# Fitting a minibinder to an Lrp/AsnC family regulator

The binder covers a largely hydrophobic surface where a β-strand edge runs beside a helix and leads into a loop. This surface belongs to an Lrp/AsnC family transcriptional regulator from Bacillota.

Target sequence: TERVRRLEDDGVIEGYTIKINKKKLGLSIDCIVKVTMKNGQYEKFKIFIKEYKRSEWCYRIAGDGCFLVKLLVKSLNDIEEFINHISSYAITETIIAFSEVTINNSINKFLGE

Starting binder, 65 residues: SEEKRERMKKVLMELIEAAKKEGLDEPLKLALQLVEKGIPVRVYGESDDPEVQELARKLREIENQ

Backbone model:
């Protein structure tokens, strides 16, 4: 429509995506891992995580950790694989969340007046 | 420690059972597997069920020891 086209032309709408039911794909468990570098090898980890197949997002953090990573996992093996990739230079603490707080991210929220 | 791991395992087993009626047990089963393997784990979540809330609090106390 004309209104949607205008938002796209102005750069307000940068793209479109779909919402995937992760449970129906067998990716049913949200796993967050706090990664702490043993010897300050931050660049080594950043290179690794950028291409890691099971990573959803990664933030550089302050405080008692170095990175916070969201993994899409099916089983224990997925977590062990991740840990094994970095165990020589990082230590991990796995955070298992058994509930989620759903956030409404509709365009109205961002256009709030 | 091995003693802490056994305590976490026992509480997690109770938590898994209590969480079934809300359908929240599957991530907790994964957490149990992590504990059994000695992989560092912390478990968080919310529930309206007082039994689940209390067991989760108990688990967090053990995690902090």
């Amino acid at each position: 429509t004309e209104r949607v086209r205008r938002l796209e032309d102005d750069g307000v709408i940068e793209g479109y995506t779909i919402k995937i039911n992760k449970k129906k794909l067998g990716l049913s468990i949200d796993c967050i891992v706090k990664v702490t570098m043993k010897n300050g090898q931050y660049e080594k980890f950043k290179i690794f995580i950028k291409e890691y197949k099971r990573s959803e997002w990664c933030y550089r953090i302050a405080g008692d950790g170095c990175f916070l990573v969201k993994l899409l996992v099916k089983s224990l093996n997925d977590i062990e694989e991740f840990i094994n990739h970095i165990s020589s230079y990082a230590i991990t603490e796995t955070i298992i969340a058994f509930s989620e707080v759903t956030i409404n991210n509709s365009i109205n929220k961002f256009l709030g007046e | 420690s091995e003693e802490k791991r056994e305590r976490m395992k026992k509480v997690l087993m109770e938590l898994i059972e209590a969480a079934k009626k809300e359908g929240l047990d599957e991530p907790l089963k994964l957490a149990l597997q992590l504990v059994e393997k000695g992989i560092p784990v912390r478990v968080y979540g919310e529930s309206d069920d007082p039994e689940v809330q209390e067991l989760a609090r108990k688990l967090r106390e053990i995690e902090n020891q």

All structures and effects here come from computation, and none from experiment. Each candidate is compared with the baseline, the best design up to that point. Mutations are always in the binder.

## Helix 2 and the strand edge

Q: What does p.Leu34Lys do in helix 2?

A: It is computed to be strongly unfavorable. Binder Leu34 rests against target Leu76, Ile79, Thr94 and Ile96, whereas the lysine candidate cannot be placed reliably on the target. Burying a charge among these mostly nonpolar residues is probably costly.

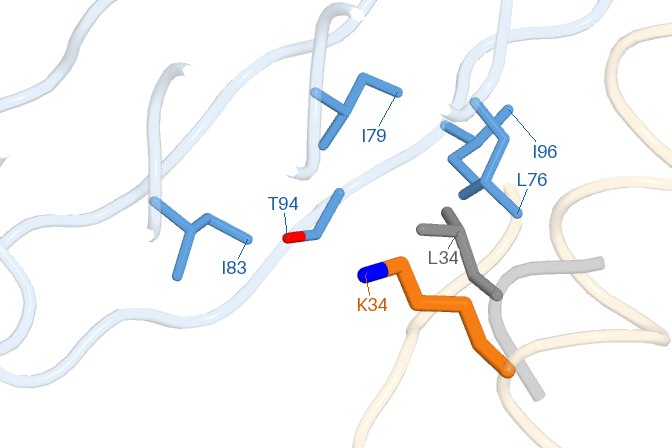
The p.Leu34Lys site near target Leu76, Ile79, Thr94 and Ile96, with the old side chain gray, the new one orange and target residues blue. Here and below, any dashes link polar atoms that lie close in one sampled model; the text counts only contacts that most of the models share.

Q: How does p.Leu34Met compare?

A: This mutation is computed to be about neutral, so Leu34 stays. Methionine keeps target Ile79, Thr94 and Ile96 but loses Leu76. Binder Gln33 also leaves target Leu76, and Pro40 and Arg42 lose contacts with the target strand. A flexible, nonpolar side chain seems tolerable here.

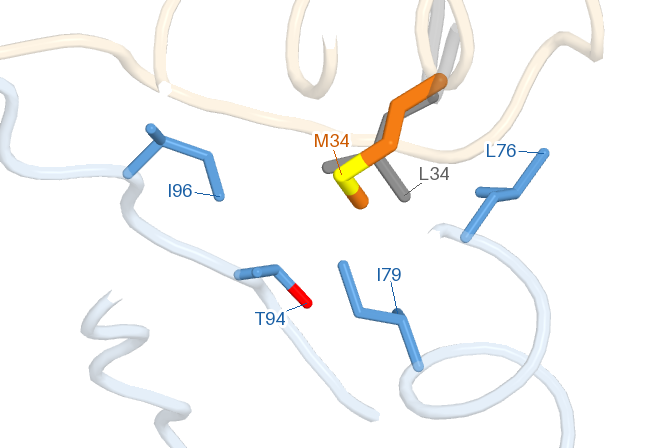
The p.Leu34Met site with target Leu76, Ile79, Thr94 and Ile96.

Q: What follows from p.Pro40Asn, p.Val41Tyr and p.Tyr44Ile, in and beside the binder's strand?

A: The set is computed to be strongly unfavorable and is dropped. Backbone pairing survives, Asn40 adds contacts with target Thr92 and Glu93, and Ile44 reaches target Ala97 as well as Ile95. Position 41 stays marginal, while binder Ala56 leaves target Phe98. These contacts do not explain so large a setback.

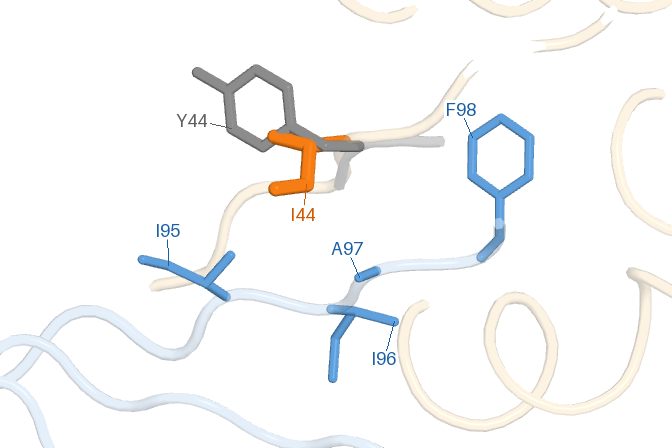
The p.Tyr44Ile site with target Ile95, Ile96, Ala97 and Phe98.

## The target loop and adjoining strand

Q: What is the effect of p.Leu24Lys in helix 2?

A: The change is computed to be favorable and enters the baseline. Both side chains lie against target Phe98, so the contacts offer no clear explanation. Lysine's hydrocarbon stem may cover the ring while its charged tip stays in water.

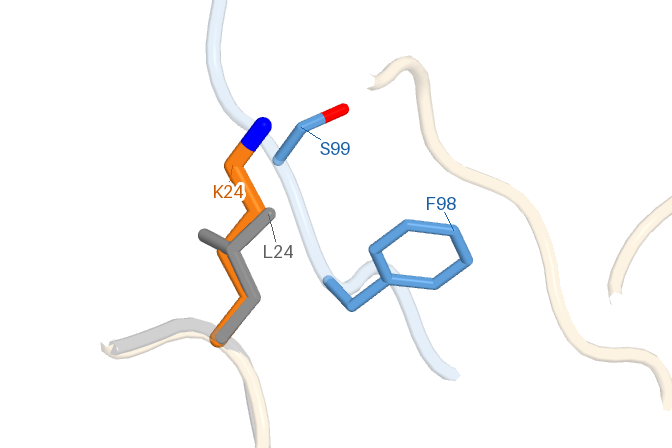
The p.Leu24Lys site with target Phe98 and Ser99.

Q: How do p.Gln33Phe, p.Arg42Met and p.Gly45Met fare together?

A: They are computed to be highly unfavorable, leaving the baseline unchanged. Binder Gln33 touches target Leu76, Arg42 forms a salt bridge with target Glu93, and Gly45 skims target Phe98 and Ser99. The candidate has no dependable binding position. Losing the charge pair or crowding the loop could contribute, but neither is tested alone.

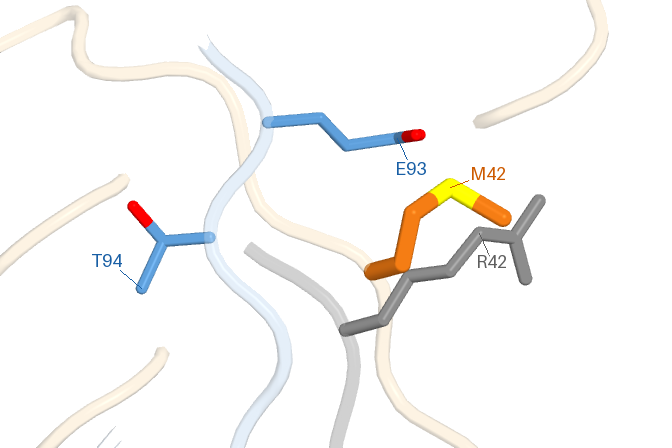
The p.Arg42Met site with target Glu93 and Thr94.

Q: What about p.Asp25Glu and p.Pro27Ile in helix 2, with p.Glu63Gln in helix 3?

A: Computed to be favorable, all three are carried forward. Binder Pro27 meets only target Phe98, while isoleucine spans Ile29, Ile96 and Phe98. Positions 25 and 63 make no lasting target contact before or after.

Elsewhere, binder Leu15 replaces Val52 against target Phe98, Lys24 hydrogen-bonds to that residue's backbone, and Glu26 pairs with target Lys23. Fuller nonpolar coverage by Ile27 is a plausible cause, though the mutations are not separated.

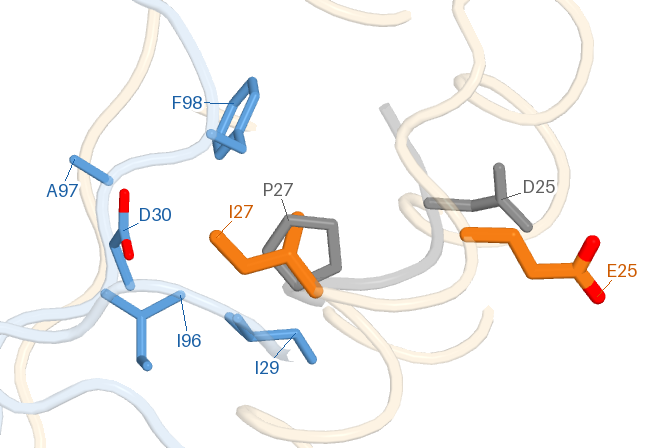
The p.Pro27Ile and p.Asp25Glu sites with target Ile29, Ile96 and Phe98.

Q: What happens with p.Leu28Pro and p.Glu46Ala?

A: The pair is computed to be very unfavorable and is set aside. In the baseline, Leu28 lies against target Phe98, and the Glu46 backbone hydrogen-bonds to target Ser99. The candidate's placement is uncertain. Alanine could in principle keep a backbone bond, so proline distorting helix 2 is the likelier cause.

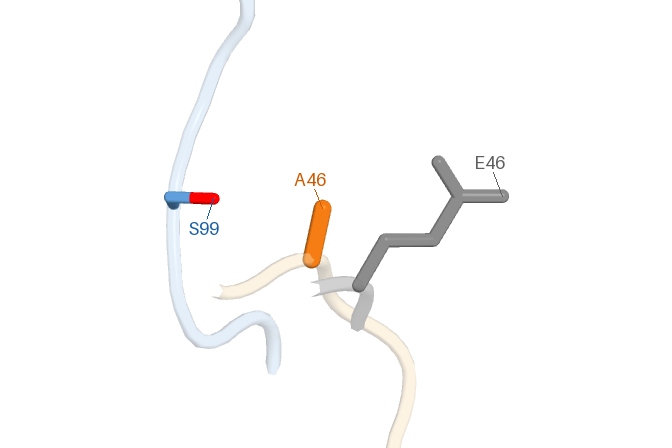
The p.Glu46Ala site with target Ser99.

## The face of helix 2 and its neighbors

Q: How does the design respond to p.Ile27Met, p.Leu34Tyr and p.Tyr44Phe?

A: This combination is computed to be strongly unfavorable, and the baseline stands. Binder Ile27 and Leu34 both cover hydrophobic target residues, including Ile96, while Tyr44 pairs through its backbone with target Ile96 and Phe98. No trustworthy complex emerges for the candidate. Tyrosine may be too bulky at position 34, although any of the changes could contribute.

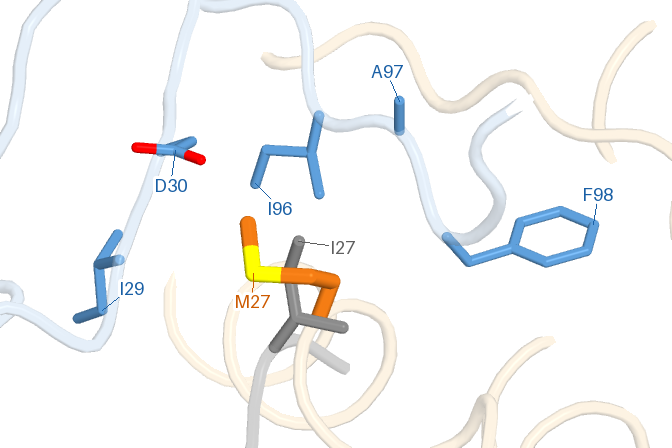
The p.Ile27Met site with target Ile29, Ile96 and Phe98.

Q: Where do p.Leu30Val in helix 2 and p.Val52Phe in helix 3 lead?

A: The result is computed to be highly unfavorable, so neither is kept. Binder Leu30 nestles among target Ile29, Leu76, Ile79 and Ile96, while Val52 only grazes target Phe98. The candidate lacks a reliable docking position. Valine may underfill the patch, or phenylalanine may crowd the binder's core.

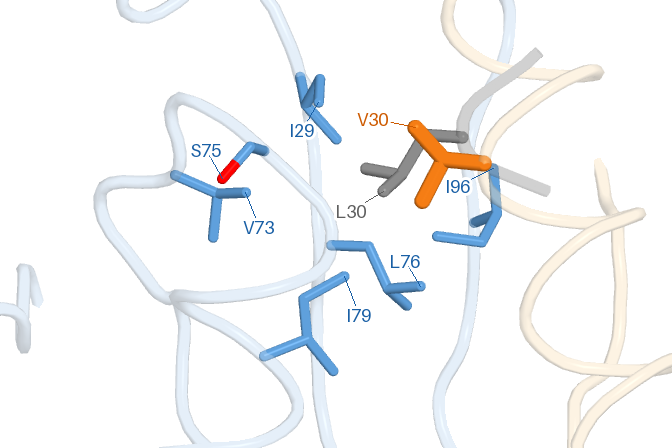
The p.Leu30Val site with target Ile29, Leu76, Ile79 and Ile96.

Q: What comes of p.Ile39Tyr, p.Arg42Phe and p.Val43Trp, in and just before the strand?

A: Together they are computed to be strongly unfavorable and are discarded. In the baseline, Ile39 touches target Glu80, Arg42 pairs with target Glu93, and Val43 fits against target Ile96 and Phe98. The candidate's binding arrangement is unresolved. These large rings may obstruct strand pairing, and phenylalanine cannot form the salt bridge.

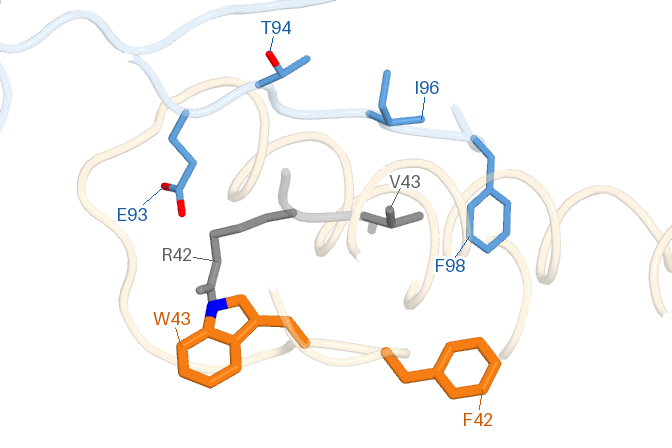
The p.Arg42Phe and p.Val43Trp sites, laid onto the earlier design's pose, with target Glu93, Thr94, Ile96 and Phe98.

Q: How do p.Leu34Pro and p.Ile39Val perform?

A: This candidate is computed to be very unfavorable and goes no further. Binder Leu34 covers the patch around target Ile79, and Ile39 meets target Glu80, but the new complex cannot be modelled with confidence. Proline probably disrupts helix 2, though the shorter Val39 may share responsibility.

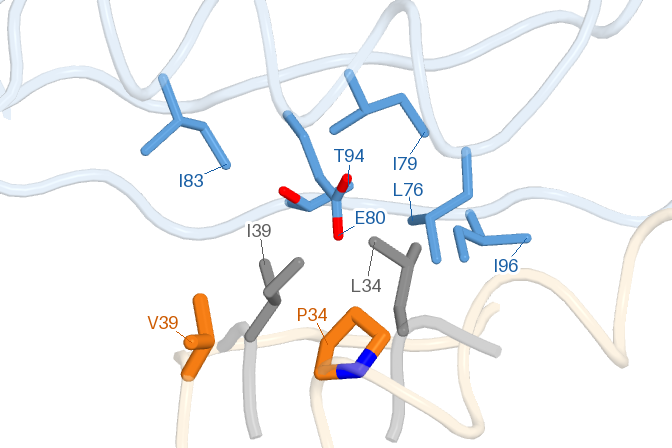
The p.Leu34Pro and p.Ile39Val sites with target Leu76, Ile79, Glu80, Thr94 and Ile96.

Q: What results from p.Glu3Arg in helix 1 together with p.Leu34Met?

A: The pair is computed to be favorable and joins the baseline. Neither residue at position 3 holds a contact with the target. Met34 retains target Ile79 and Thr94 but gives up Leu76 and Ile96, while binder Tyr44 gains contact with target Ile95.

The contacts leave the benefit largely unexplained. Methionine alone is neutral in the starting design, so the gain could reflect Arg3, the intervening mutations or a combination.

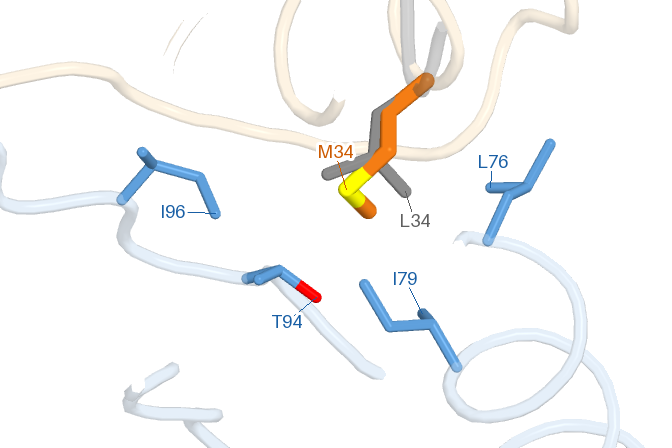
The p.Leu34Met site with target Leu76, Ile79, Thr94 and Ile96.

## Around target Phe98 and the paired strands

Q: What does p.Ala56Val do in helix 3?

A: It is computed to be unfavorable, and Ala56 remains. Valine presses against target Phe98, which alanine only brushes, but binder Val43 loses target Ile96. The added bulk may shift the neighboring strand, costing more than the new contact provides.

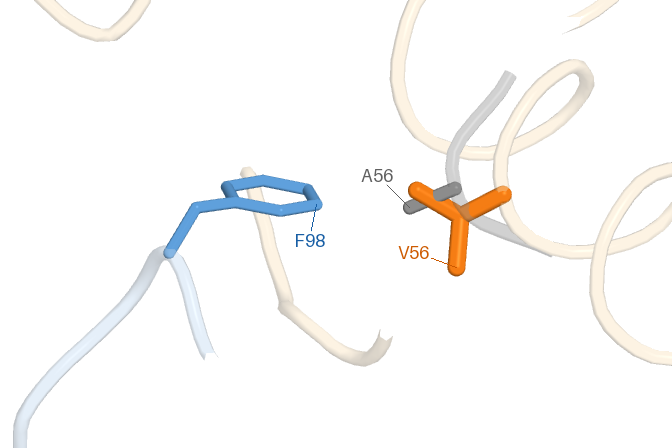
The p.Ala56Val site with target Phe98.

Q: What is the outcome of p.Ile27Val with p.Glu46Asn?

A: These mutations are computed to be unfavorable and are not adopted. Val27 keeps target Phe98 but no longer reaches Ile29 or Ile96, while Asn46 preserves the backbone bond to target Ser99. Binder Leu30 gains target Ile96 as Val43 loses it. The shorter reach at position 27 is the likelier cause, though it is not isolated.

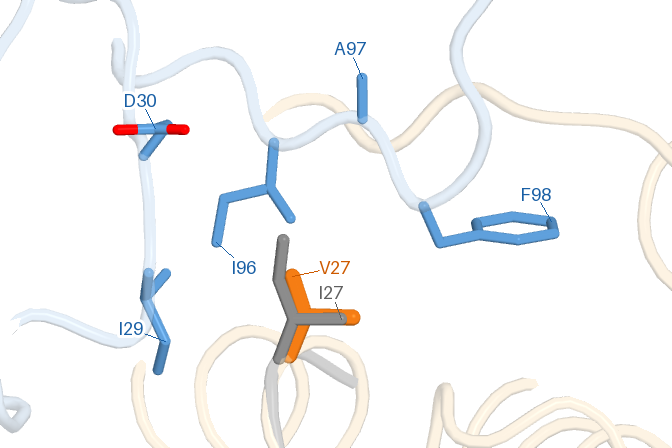
The p.Ile27Val site with target Ile29, Ile96 and Phe98.

Q: How do p.Pro40Arg, p.Arg42Lys and p.Gly45Pro act along the strand and its flanking loops?

A: Their joint effect is computed to be strongly unfavorable, so the baseline holds. Arg40 and Lys42 both form salt bridges with target Glu93, Pro45 settles against target Phe98, and binder Leu30 and Met34 gain nonpolar contacts.

However, position 42 loses its backbone bond to target Ile96, and binder Leu15 and Lys24 release target Phe98. The new contacts apparently cannot offset poorer strand pairing and these losses around the ring.

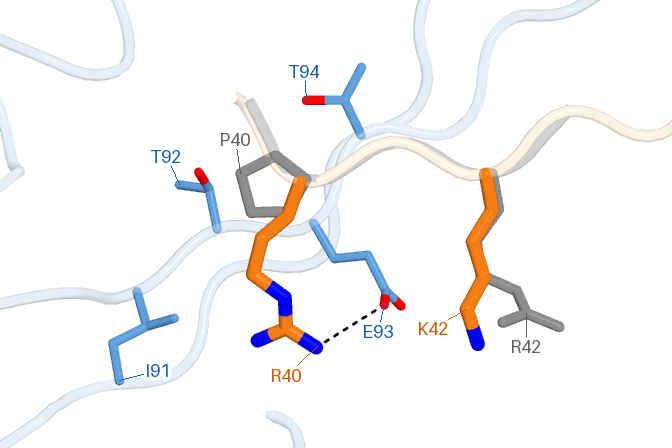
The p.Arg42Lys and p.Pro40Arg sites with target Thr92, Glu93 and Thr94.

Q: What does p.Leu28Gln change in helix 2?

A: This mutation is computed to be highly unfavorable, and Leu28 is retained. Glutamine still touches target Phe98, but binder Lys24 loses both its contact and its hydrogen bond with that residue. Binder Arg42 gains a salt bridge to target Glu93. A polar amide probably suits the ring's nonpolar surroundings poorly.

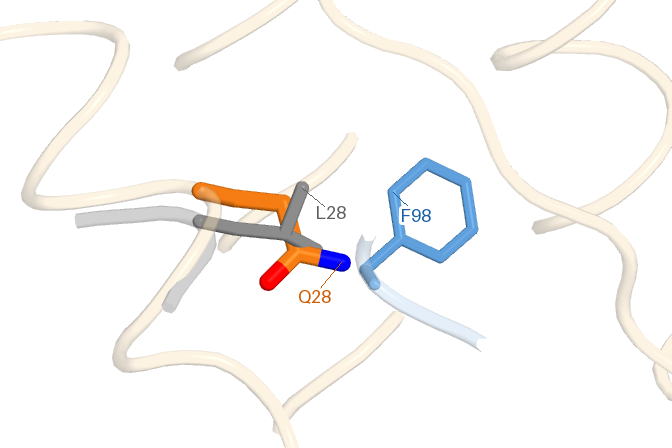
The p.Leu28Gln site with target Phe98.

## The whole complex

The best design carries p.Glu3Arg, p.Leu24Lys, p.Asp25Glu, p.Pro27Ile, p.Leu34Met and p.Glu63Gln. It is computed to be far more favorable than the start, with a confidently predicted interface.

Final binder: SERKRERMKKVLMELIEAAKKEGKEEILKLALQMVEKGIPVRVYGESDDPEVQELARKLREIQNQ

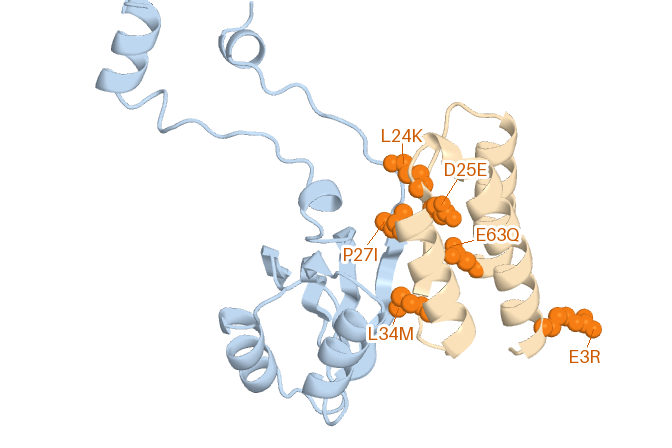
The whole final complex, with the target pale blue, the binder pale orange and side chains that differ from the start as orange spheres.

## What this target wants

The predictions favor surrounding target Phe98 with the nonpolar side chains of binder Leu15, Ile27, Leu28 and Val43, with lysine preferred to leucine at position 24. Position 27 appears best with enough reach for target Ile29 and Ile96, while position 56 does better as alanine than as valine.

Along the target helix, they favor aliphatic side chains: Leu30, and leucine or methionine at 34. Binder Lys37 supplies a salt bridge to target Glu80. Binder positions 40, 42 and 44 pair through their backbones with target Thr94, Ile96 and Phe98, and extra salt bridges seem no substitute for that pairing.

The clearest things to avoid are lysine at 34 and glutamine at 28. On the less certain evidence of combined mutations, the predictions also disfavor new prolines in helix 2, shorter side chains at 27 and 30, and added aromatic bulk at 34 or along the strand.